# Mutating a nanobody against a Nostoc tetratricopeptide repeat protein

The target was a tetratricopeptide repeat protein from Nostoc sp., or possibly one domain of it. The site was largely helical and took in a short loop, with hydrophobic, polar and charged side chains side by side.

Target sequence: MFKLRNVYRDLRQFTQATTFYQQCLEIEQQIGDRYSSASTYHESGRVAQDLQEFEEARRNYQQALAIKIEFDDRYSSASTYHGLGTLAEAEENYAEARVHLQTALKIYVEYKDEYWGAIAREALERLPE

The binder was a 126-residue nanobody, numbered here sequentially along its chain.

Starting sequence: QVQLVESGGGLVQAGDSLRLSCAASGRTSSIYIVAWFRQAPGKEREFVAAINWSDDTTYYADSVRGRFTISKDNAKNTVNLRMNSLKSEDTAIYYCAALVRFRSPYRPYYLGSVYWGQGTQVTVSS

This is the structural model for those sequences.
């Protein structure tokens, strides 16, 4: 029962988050606030990844990354590279995972973010050769 | 859990100015965008103006740029739309909407909602 309750709660939160992000994207597009939509795409990618919908997760992360690059938000792009890296790892695409995680780590080191840098480094170390 | 109340609508003449207010109450600390939309009879709802709460960036539809000004008053939790040089085409019900988000304590997702006000009528006569 307690495991089923936890799974049910997770599914409700995923649905709530997905519905909310779709509403946000619609309004952000109407407004023309393209930069805010980058965060919404990134978060949509995270939800899709947790749902193991890997193709959808990749599409959302790639859209978020494209916008962050367009706005020259290099630091914010590191979190999206990290997401693409862990997504590729979950797909067992280890060469792709390594490239993305190395990119994220490089940016975190560049900005002296020791916390996220350590997380990215740990993710790289767990990849098979 | 956020309530929005529009006010300031009315009947005015073309060329007049009018100021709409959107007062937010409830759990307002998580608002990140407030926007005005309008809907004329028989037409689809269209975007008018918006303000990003965190950095005060403003956005305007092309049809109102240069005539309308959106601003916020953090002390009163209100967003104002000053409408200058009004035209008959501006006749509509004006709605404010708030995009509210917060971090979920259970999962590191944003949760939230879009809240809508009841609308206020603006009528511009020739």
């Amino acid at each position: 029962m307690f495991k089923l309750r936890n799974v049910y709660r997770d599914l409700r939160q995923f649905t709530q988050a997905t519905t909310f992000y779709q509403q946000c994207l619609e309004i952000e597009q109407q407004i023309g606030d393209r930069y805010s939509s980058a965060s919404t795409y990134h978060e949509s990618g995270r939800v899709a990844q947790d749902l193991q919908e890997f193709e959808e997760a990749r599409r959302n992360y790639q859209q978020a990354l494209a916008i962050k690059i367009e706005f020259d938000d290099r630091y914010s792009s590191a979190s999206t590279y990290h997401g693409l890296g862990t997504l590729a790892e979950a797909e067992e695409n280890y060469a792709e995972a390594r490239v993305h995680l190395q990119t994220a780590l490089k940016i975190y080191v560049e900005y002296k973010d020791e916390y996220w840098g350590a997380i990215a480094r740990e993710a790289l170390e767990r990849l098979p050769e | 859990q956020v309530q929005l109340v529009e006010s300031g609508g009315g009947l005015v003449q073309a060329g007049d100015s009018l100021r709409l207010s959107c007062a937010a109450s409830g759990r307002t600390s998580s608002i990140y965008i407030v926007a005005w939309f309008r809907q004329a009879p028989g037409k689809e709802r269209e975007f008018v103006a918006a303000i990003n709460w965190s950095d005060d960036t403003t956005y305007y539809a092309d049809s109102v740029r240069g005539r309308f000004t959106i601003s916020k008053d953090n002390a009163k939790n209100t967003v104002n739309l000053r409408m200058n040089s009004l035209k008959s085409e501006d006749t509509a019900i004006y709605y404010c909407a708030a995009l509210v988000r917060f971090r979920s304590p259970y999962r590191p997702y944003y949760l939230g909602s879009v809240y809508w006000g009841q609308g206020t009528q603006v009528t511009v006569s020739s």

All structures and all effects on binding were computed, and none was measured. Each variant was made from, and compared with, the best design so far, called the parent.

## 1. Ala50→Leu/Tyr59→Lys/Tyr106→His/Ser113→Arg

Taken together, Ala50→Leu/Tyr59→Lys in CDR2 and Tyr106→His/Ser113→Arg in CDR3 appeared to disfavor predicted binding. Neither the starting design nor this variant could be placed reliably on the target, so there were no trustworthy contacts to compare. The starting design remained the parent.

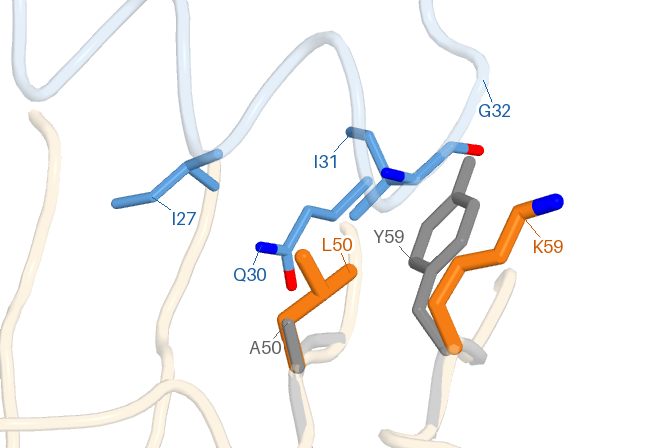
Tyr59→Lys and Ala50→Leu with target Ile27, Gln30, Ile31 and Gly32, the old binder overlaid on the new pose; old side chains are gray, new ones orange and target residues blue. Throughout, dashed lines are the polar contacts of just the one model drawn; the text counts only contacts that most of the models share.

## 2. Tyr32→Met

Our calculations indicated that Tyr32→Met, in CDR1, was about neutral toward complex formation. Replacing the phenol with a flexible thioether left the binding mode as uncertain as before, and the mutation was not kept.

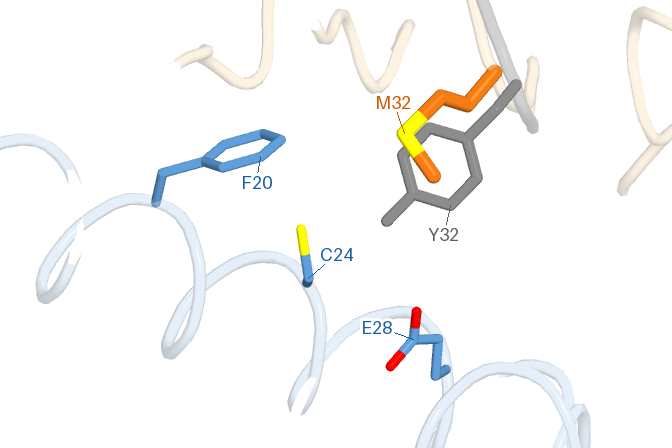
Tyr32→Met with target Phe20, Cys24 and Glu28.

## 3. Arg101→Ile

Arg101→Ile, in CDR3, is worth a look because it impaired predicted binding. It traded a long, positive side chain for a branched hydrocarbon, but with no settled pose the loss could not be traced to a contact. Arg101 stayed.

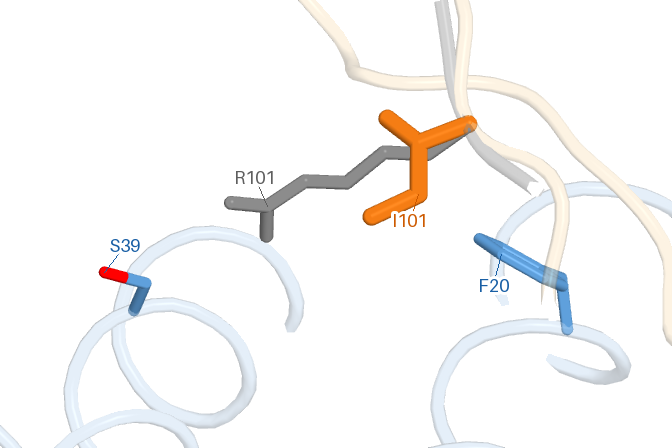
Arg101→Ile with target Phe20 and Ser39.

## 4. Arg101→Leu

Arg101→Leu weakened predicted binding and was discarded. Two differently shaped aliphatic residues had now fared worse than arginine, which suggested that its charge or reach mattered, although there was still no dependable pose to check this against.

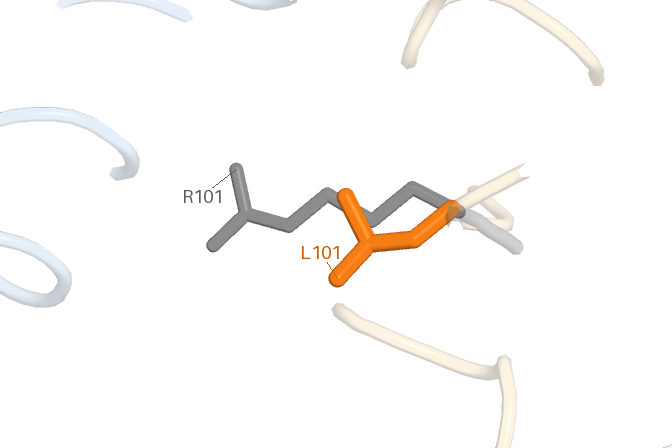
Arg101→Leu, the old binder overlaid on the new pose, with no target residue near enough to draw.

## 5. Tyr32→Arg/Leu99→Val/Tyr106→Arg/Val114→Thr

As a set, Tyr32→Arg in CDR1 and Leu99→Val/Tyr106→Arg/Val114→Thr in CDR3 appeared to disfavor binding in the model. They added positive charge and trimmed hydrophobic surface, but the complex remained ill defined and no one mutation could be blamed. None was kept.

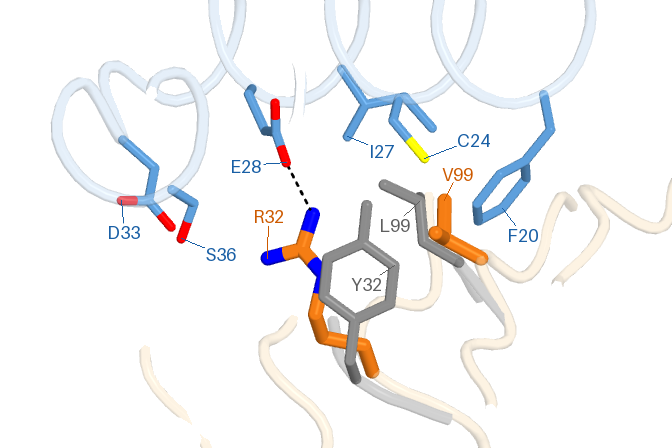
Tyr32→Arg and Leu99→Val with target Phe20, Cys24, Ile27, Glu28, Asp33 and Ser36.

## 6. Asn52→Gly/Ser104→Asn/Tyr109→Arg/Tyr110→Phe

Our calculations indicated that Asn52→Gly in CDR2, with Ser104→Asn/Tyr109→Arg/Tyr110→Phe in CDR3, disfavored complex formation. Again the nanobody had no clear position on the target, so contacts offered no explanation. The parent stood.

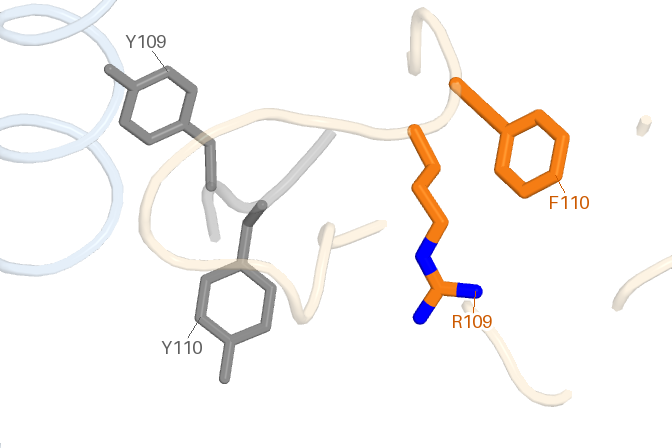
Tyr109→Arg and Tyr110→Phe, the old binder overlaid on the new pose, with no target residue in range.

## 7. Tyr59→Asp

Tyr59→Asp deserves a look because it impaired computed binding. A broad CDR2 ring became a short carboxylate, a change of both size and charge that could not be untangled without a credible pose. Tyr59 was retained.

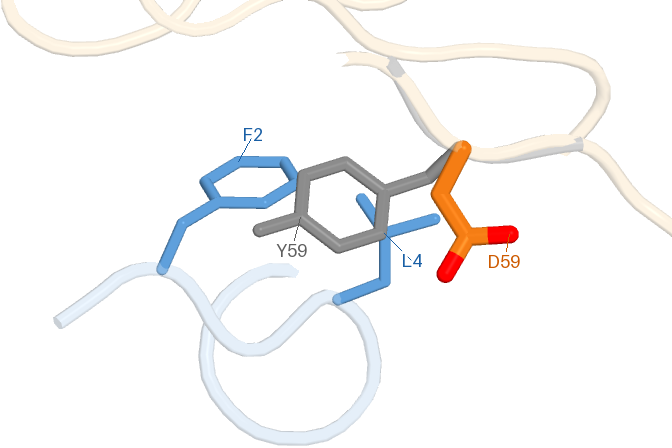
Tyr59→Asp with target Phe2 and Leu4, the old binder overlaid on the new pose.

## 8. Leu111→Met

Leu111→Met, in CDR3, improved predicted binding. For the first time the nanobody took up a defined position, in which Met111 only grazed target Gln13, Gln16 and Phe20. Such light contact hardly explained the gain; perhaps the unbranched, more flexible side chain let the loop settle against the target. This variant became the parent.

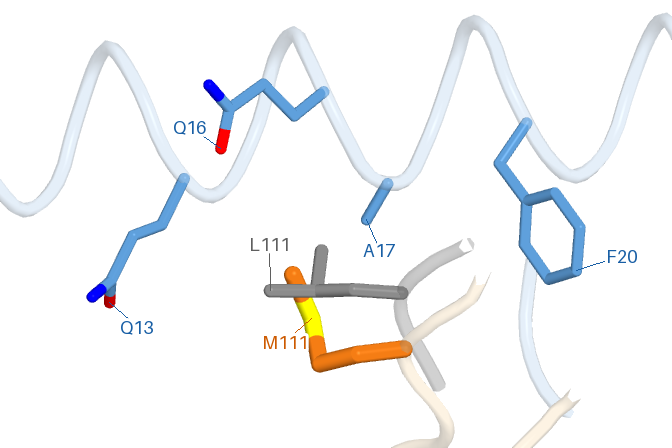
Leu111→Met with target Gln13, Gln16, Ala17 and Phe20.

## 9. Tyr32→Thr/Tyr59→Thr/Leu99→Phe/Tyr110→Trp

Taken together, Tyr32→Thr/Tyr59→Thr/Leu99→Phe/Tyr110→Trp appeared to disfavor predicted binding strongly, and the defined pose was lost.

All four positions had been engaged in the parent. Tyr32 hydrogen-bonded to target Glu28, while Tyr59 lay against target Ile31, Gly32 and Asp33 and hydrogen-bonded to the last. Leu99 rested on target Cys24 and Ile27. Tyr110 leaned on target Glu43 and made backbone hydrogen bonds to it and to target Tyr21. The threonines may have been too short, or the enlarged residues too bulky, but their effects could not be separated. The set was dropped.

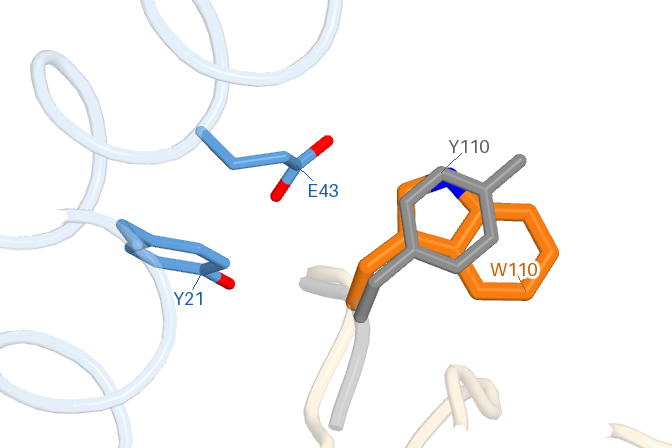
Tyr110→Trp with target Tyr21 and Glu43.

## 10. Tyr32→Arg

Our calculations indicated that Tyr32→Arg strongly disfavored complex formation. Tyr32 had hydrogen-bonded to target Glu28, and arginine might seem a natural partner for that carboxylate. Yet the variant could no longer be placed with confidence, so charge complementarity was evidently not enough in this background. The parent kept its tyrosine.

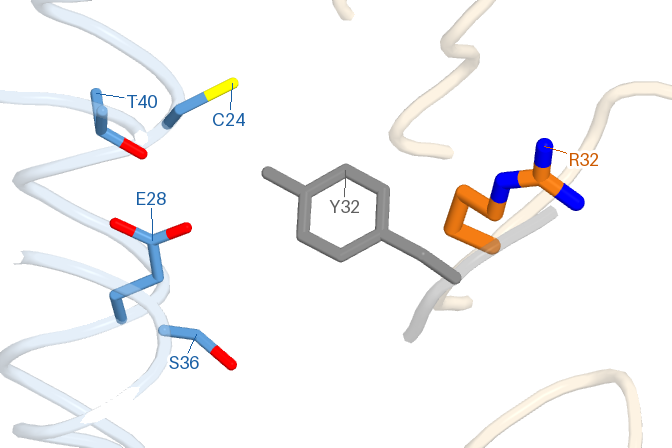
Tyr32→Arg with target Cys24, Glu28, Ser36 and Thr40.

## 11. Tyr110→Ile

Tyr110→Ile, in CDR3, merits attention because it improved predicted binding. Isoleucine kept the backbone hydrogen bond to target Tyr21 and the packing against target Glu43, though the backbone bond to Glu43 disappeared. No new contact at this position accounted for the gain. The ring seemed dispensable, and a compact, β-branched residue may have suited the loop better. Ile110 joined Met111 in the new parent.

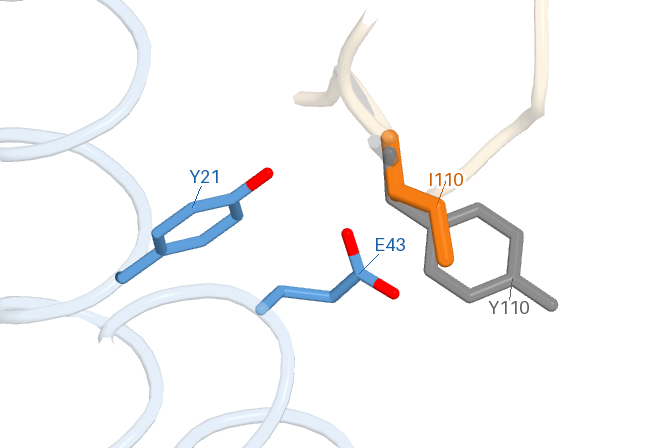
Tyr110→Ile with target Tyr21 and Glu43.

## 12. Tyr32→Arg

Tyr32→Arg, now on the Ile110 parent, greatly weakened predicted binding. Once more, replacing the tyrosine that hydrogen-bonded to target Glu28 left the whole pose uncertain. The change at position 110 had not made the lone arginine tolerable, and it was discarded.

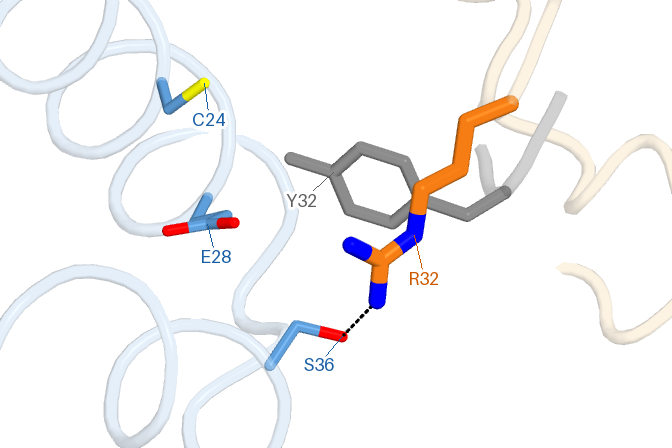
Tyr32→Arg with target Cys24, Glu28 and Ser36.

## 13. Tyr59→Lys

Taken on its own, Tyr59→Lys appeared to disfavor binding in the model. Lysine still lay against target Ile31 and Gly32, but lost both the packing and the hydrogen bond to target Asp33, and formed no salt bridge in their place. A new contact between framework Phe37 and target Gln30 did not make up the difference. Tyrosine probably suited this loop because its rigid ring offers a packing surface while holding a hydroxyl in position. It stayed.

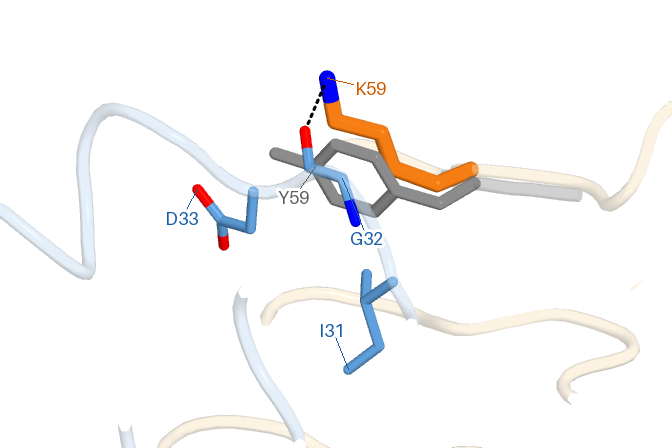
Tyr59→Lys with target Ile31, Gly32 and Asp33.

## 14. Tyr32→Arg/Ile33→His/Gly112→Phe/Ser113→Val

Our calculations indicated that Tyr32→Arg/Ile33→His in CDR1, together with Gly112→Phe/Ser113→Val in CDR3, favored complex formation.

In CDR1, Arg32 replaced the tyrosine's hydrogen bond to target Glu28 with a salt bridge, and also hydrogen-bonded to the backbone of target Ser36. Ile33 had only brushed target Glu28, Ile31, Asp33 and Ser36, whereas His33 hydrogen-bonded to that aspartate.

In CDR3, Gly112 and Ser113 had scarcely reached target Phe20. Val113 now packed against it, and the Phe112 ring nestled among target Tyr21, Cys24, Ser39, Thr40 and Glu43.

Elsewhere, binder Phe37 gained contact with target Gln30, and Leu99 with target Glu28 and Ile31. Binder Arg101 left target Phe20. Binder Arg103 lost a salt bridge to target Glu43, but also escaped a potentially repulsive approach to target Arg46.

No single mutation could be credited. Since Arg32 alone had twice been very damaging, its fit here probably depended on one or more of its companions, perhaps through the added CDR3 packing. All four were carried forward.

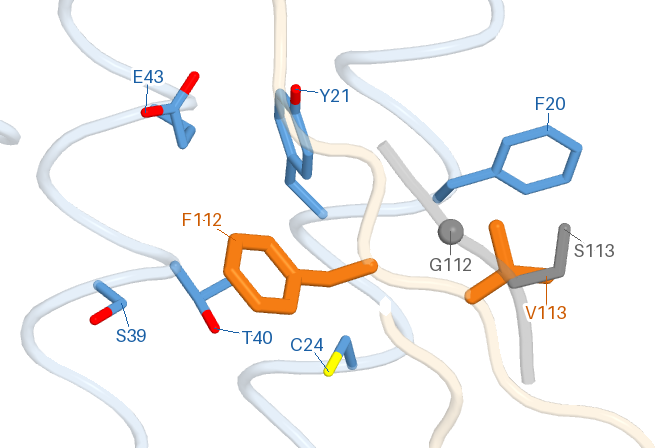
Gly112→Phe and Ser113→Val with target Phe20, Tyr21, Cys24, Ser39, Thr40 and Glu43, the old binder overlaid on the new pose.

## 15. Tyr59→Asp/Tyr109→Ser/Ile110→Tyr/Phe112→Val

Tyr59→Asp/Tyr109→Ser/Ile110→Tyr/Phe112→Val is worth a look because it severely impaired predicted binding, leaving no reliable pose.

In the parent, Tyr109 lay against target Phe14, Arg46, Val47 and Asp50 and hydrogen-bonded to Asp50. Phe112 covered the patch around target Tyr21 and Cys24, and Tyr59 engaged target Ile31 and Asp33. Smaller residues would be expected to give up much of that surface, and Asp59 would bring a like charge toward target Asp33. Ile110, whose backbone now bonded to both target Tyr21 and Glu43, reverted to the previously less favored tyrosine. Any of these could have contributed, and none was kept.

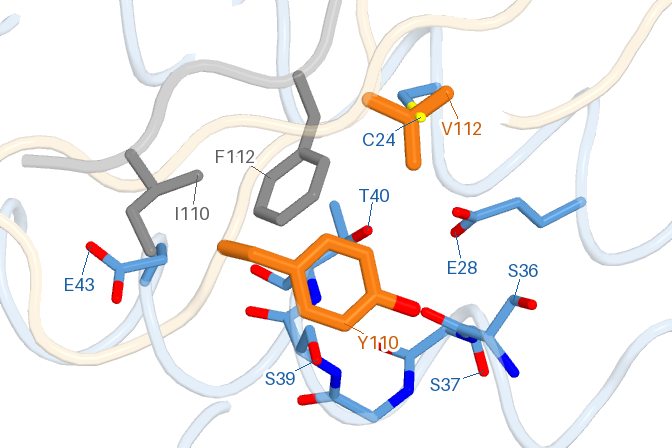
Phe112→Val and Ile110→Tyr with target residues including Cys24, Ser39, Thr40 and Glu43, the variant overlaid on the earlier design's pose.

## 16. Asp56→Gly

Asp56→Gly, in CDR2, had essentially no effect on predicted binding. Neither residue made lasting contact with the target, consistent with a position outside the interface. The parent was unchanged.

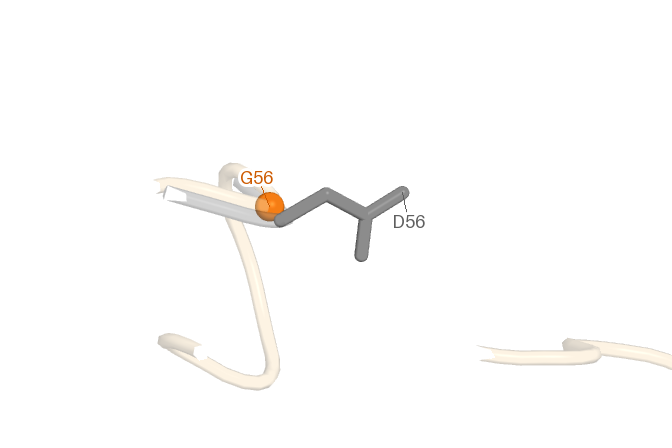
Asp56→Gly, with no target residue close enough to show.

## The best design and what the target wants

Variant 14 was the best overall, carrying Tyr32→Arg/Ile33→His/Tyr110→Ile/Leu111→Met/Gly112→Phe/Ser113→Val. Its predicted binding was far better than that of the starting design, although the modelled interface was only moderately certain.

Final sequence: QVQLVESGGGLVQAGDSLRLSCAASGRTSSIRHVAWFRQAPGKEREFVAAINWSDDTTYYADSVRGRFTISKDNAKNTVNLRMNSLKSEDTAIYYCAALVRFRSPYRPYIMFVVYWGQGTQVTVSS

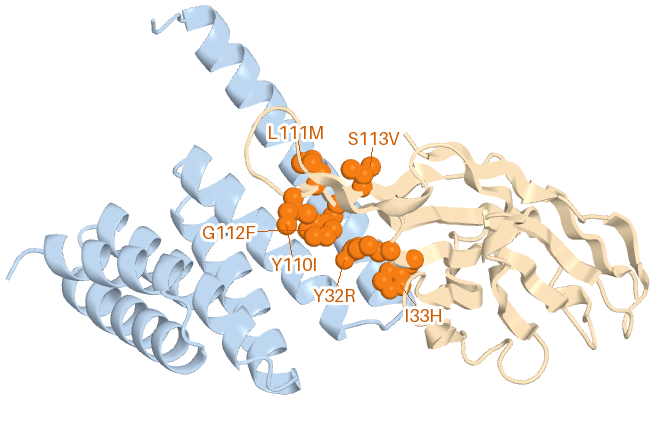
The whole final complex, target pale blue and binder pale orange, with side chains that differ from the start as orange spheres.

The predictions favored a largely hydrophobic CDR3 stretch laid along the target's helices. Tyr109 supplied a ring and a hydrogen bond near target Arg46 and Asp50, and the backbones of Pro108 and Ile110 added polar anchors. Isoleucine was preferred to tyrosine at 110, and methionine to leucine at 111, where it finally rested on target Ala17 and Phe20. The best design had an aromatic at 112 and a small hydrophobe at 113, though neither was tested alone.

Target Ile27 and Ile31 formed a second hydrophobic focus. Between them they received binder Ala35, Ala50, Leu99 and Val114, along with framework Phe37, Phe47 and Trp116. Nearby, target Glu28 and Asp33 took polar partners: Arg32 for the former, His33 and Tyr59 for the latter.

The predictions argued against lysine or aspartate at 59, against stripping several interface aromatics at once and, in the poorly defined starting complex, against aliphatic replacements for Arg101. They also warned against adding a positive charge merely because an acid is close: arginine at 32 was favored only alongside His33, Phe112 and Val113.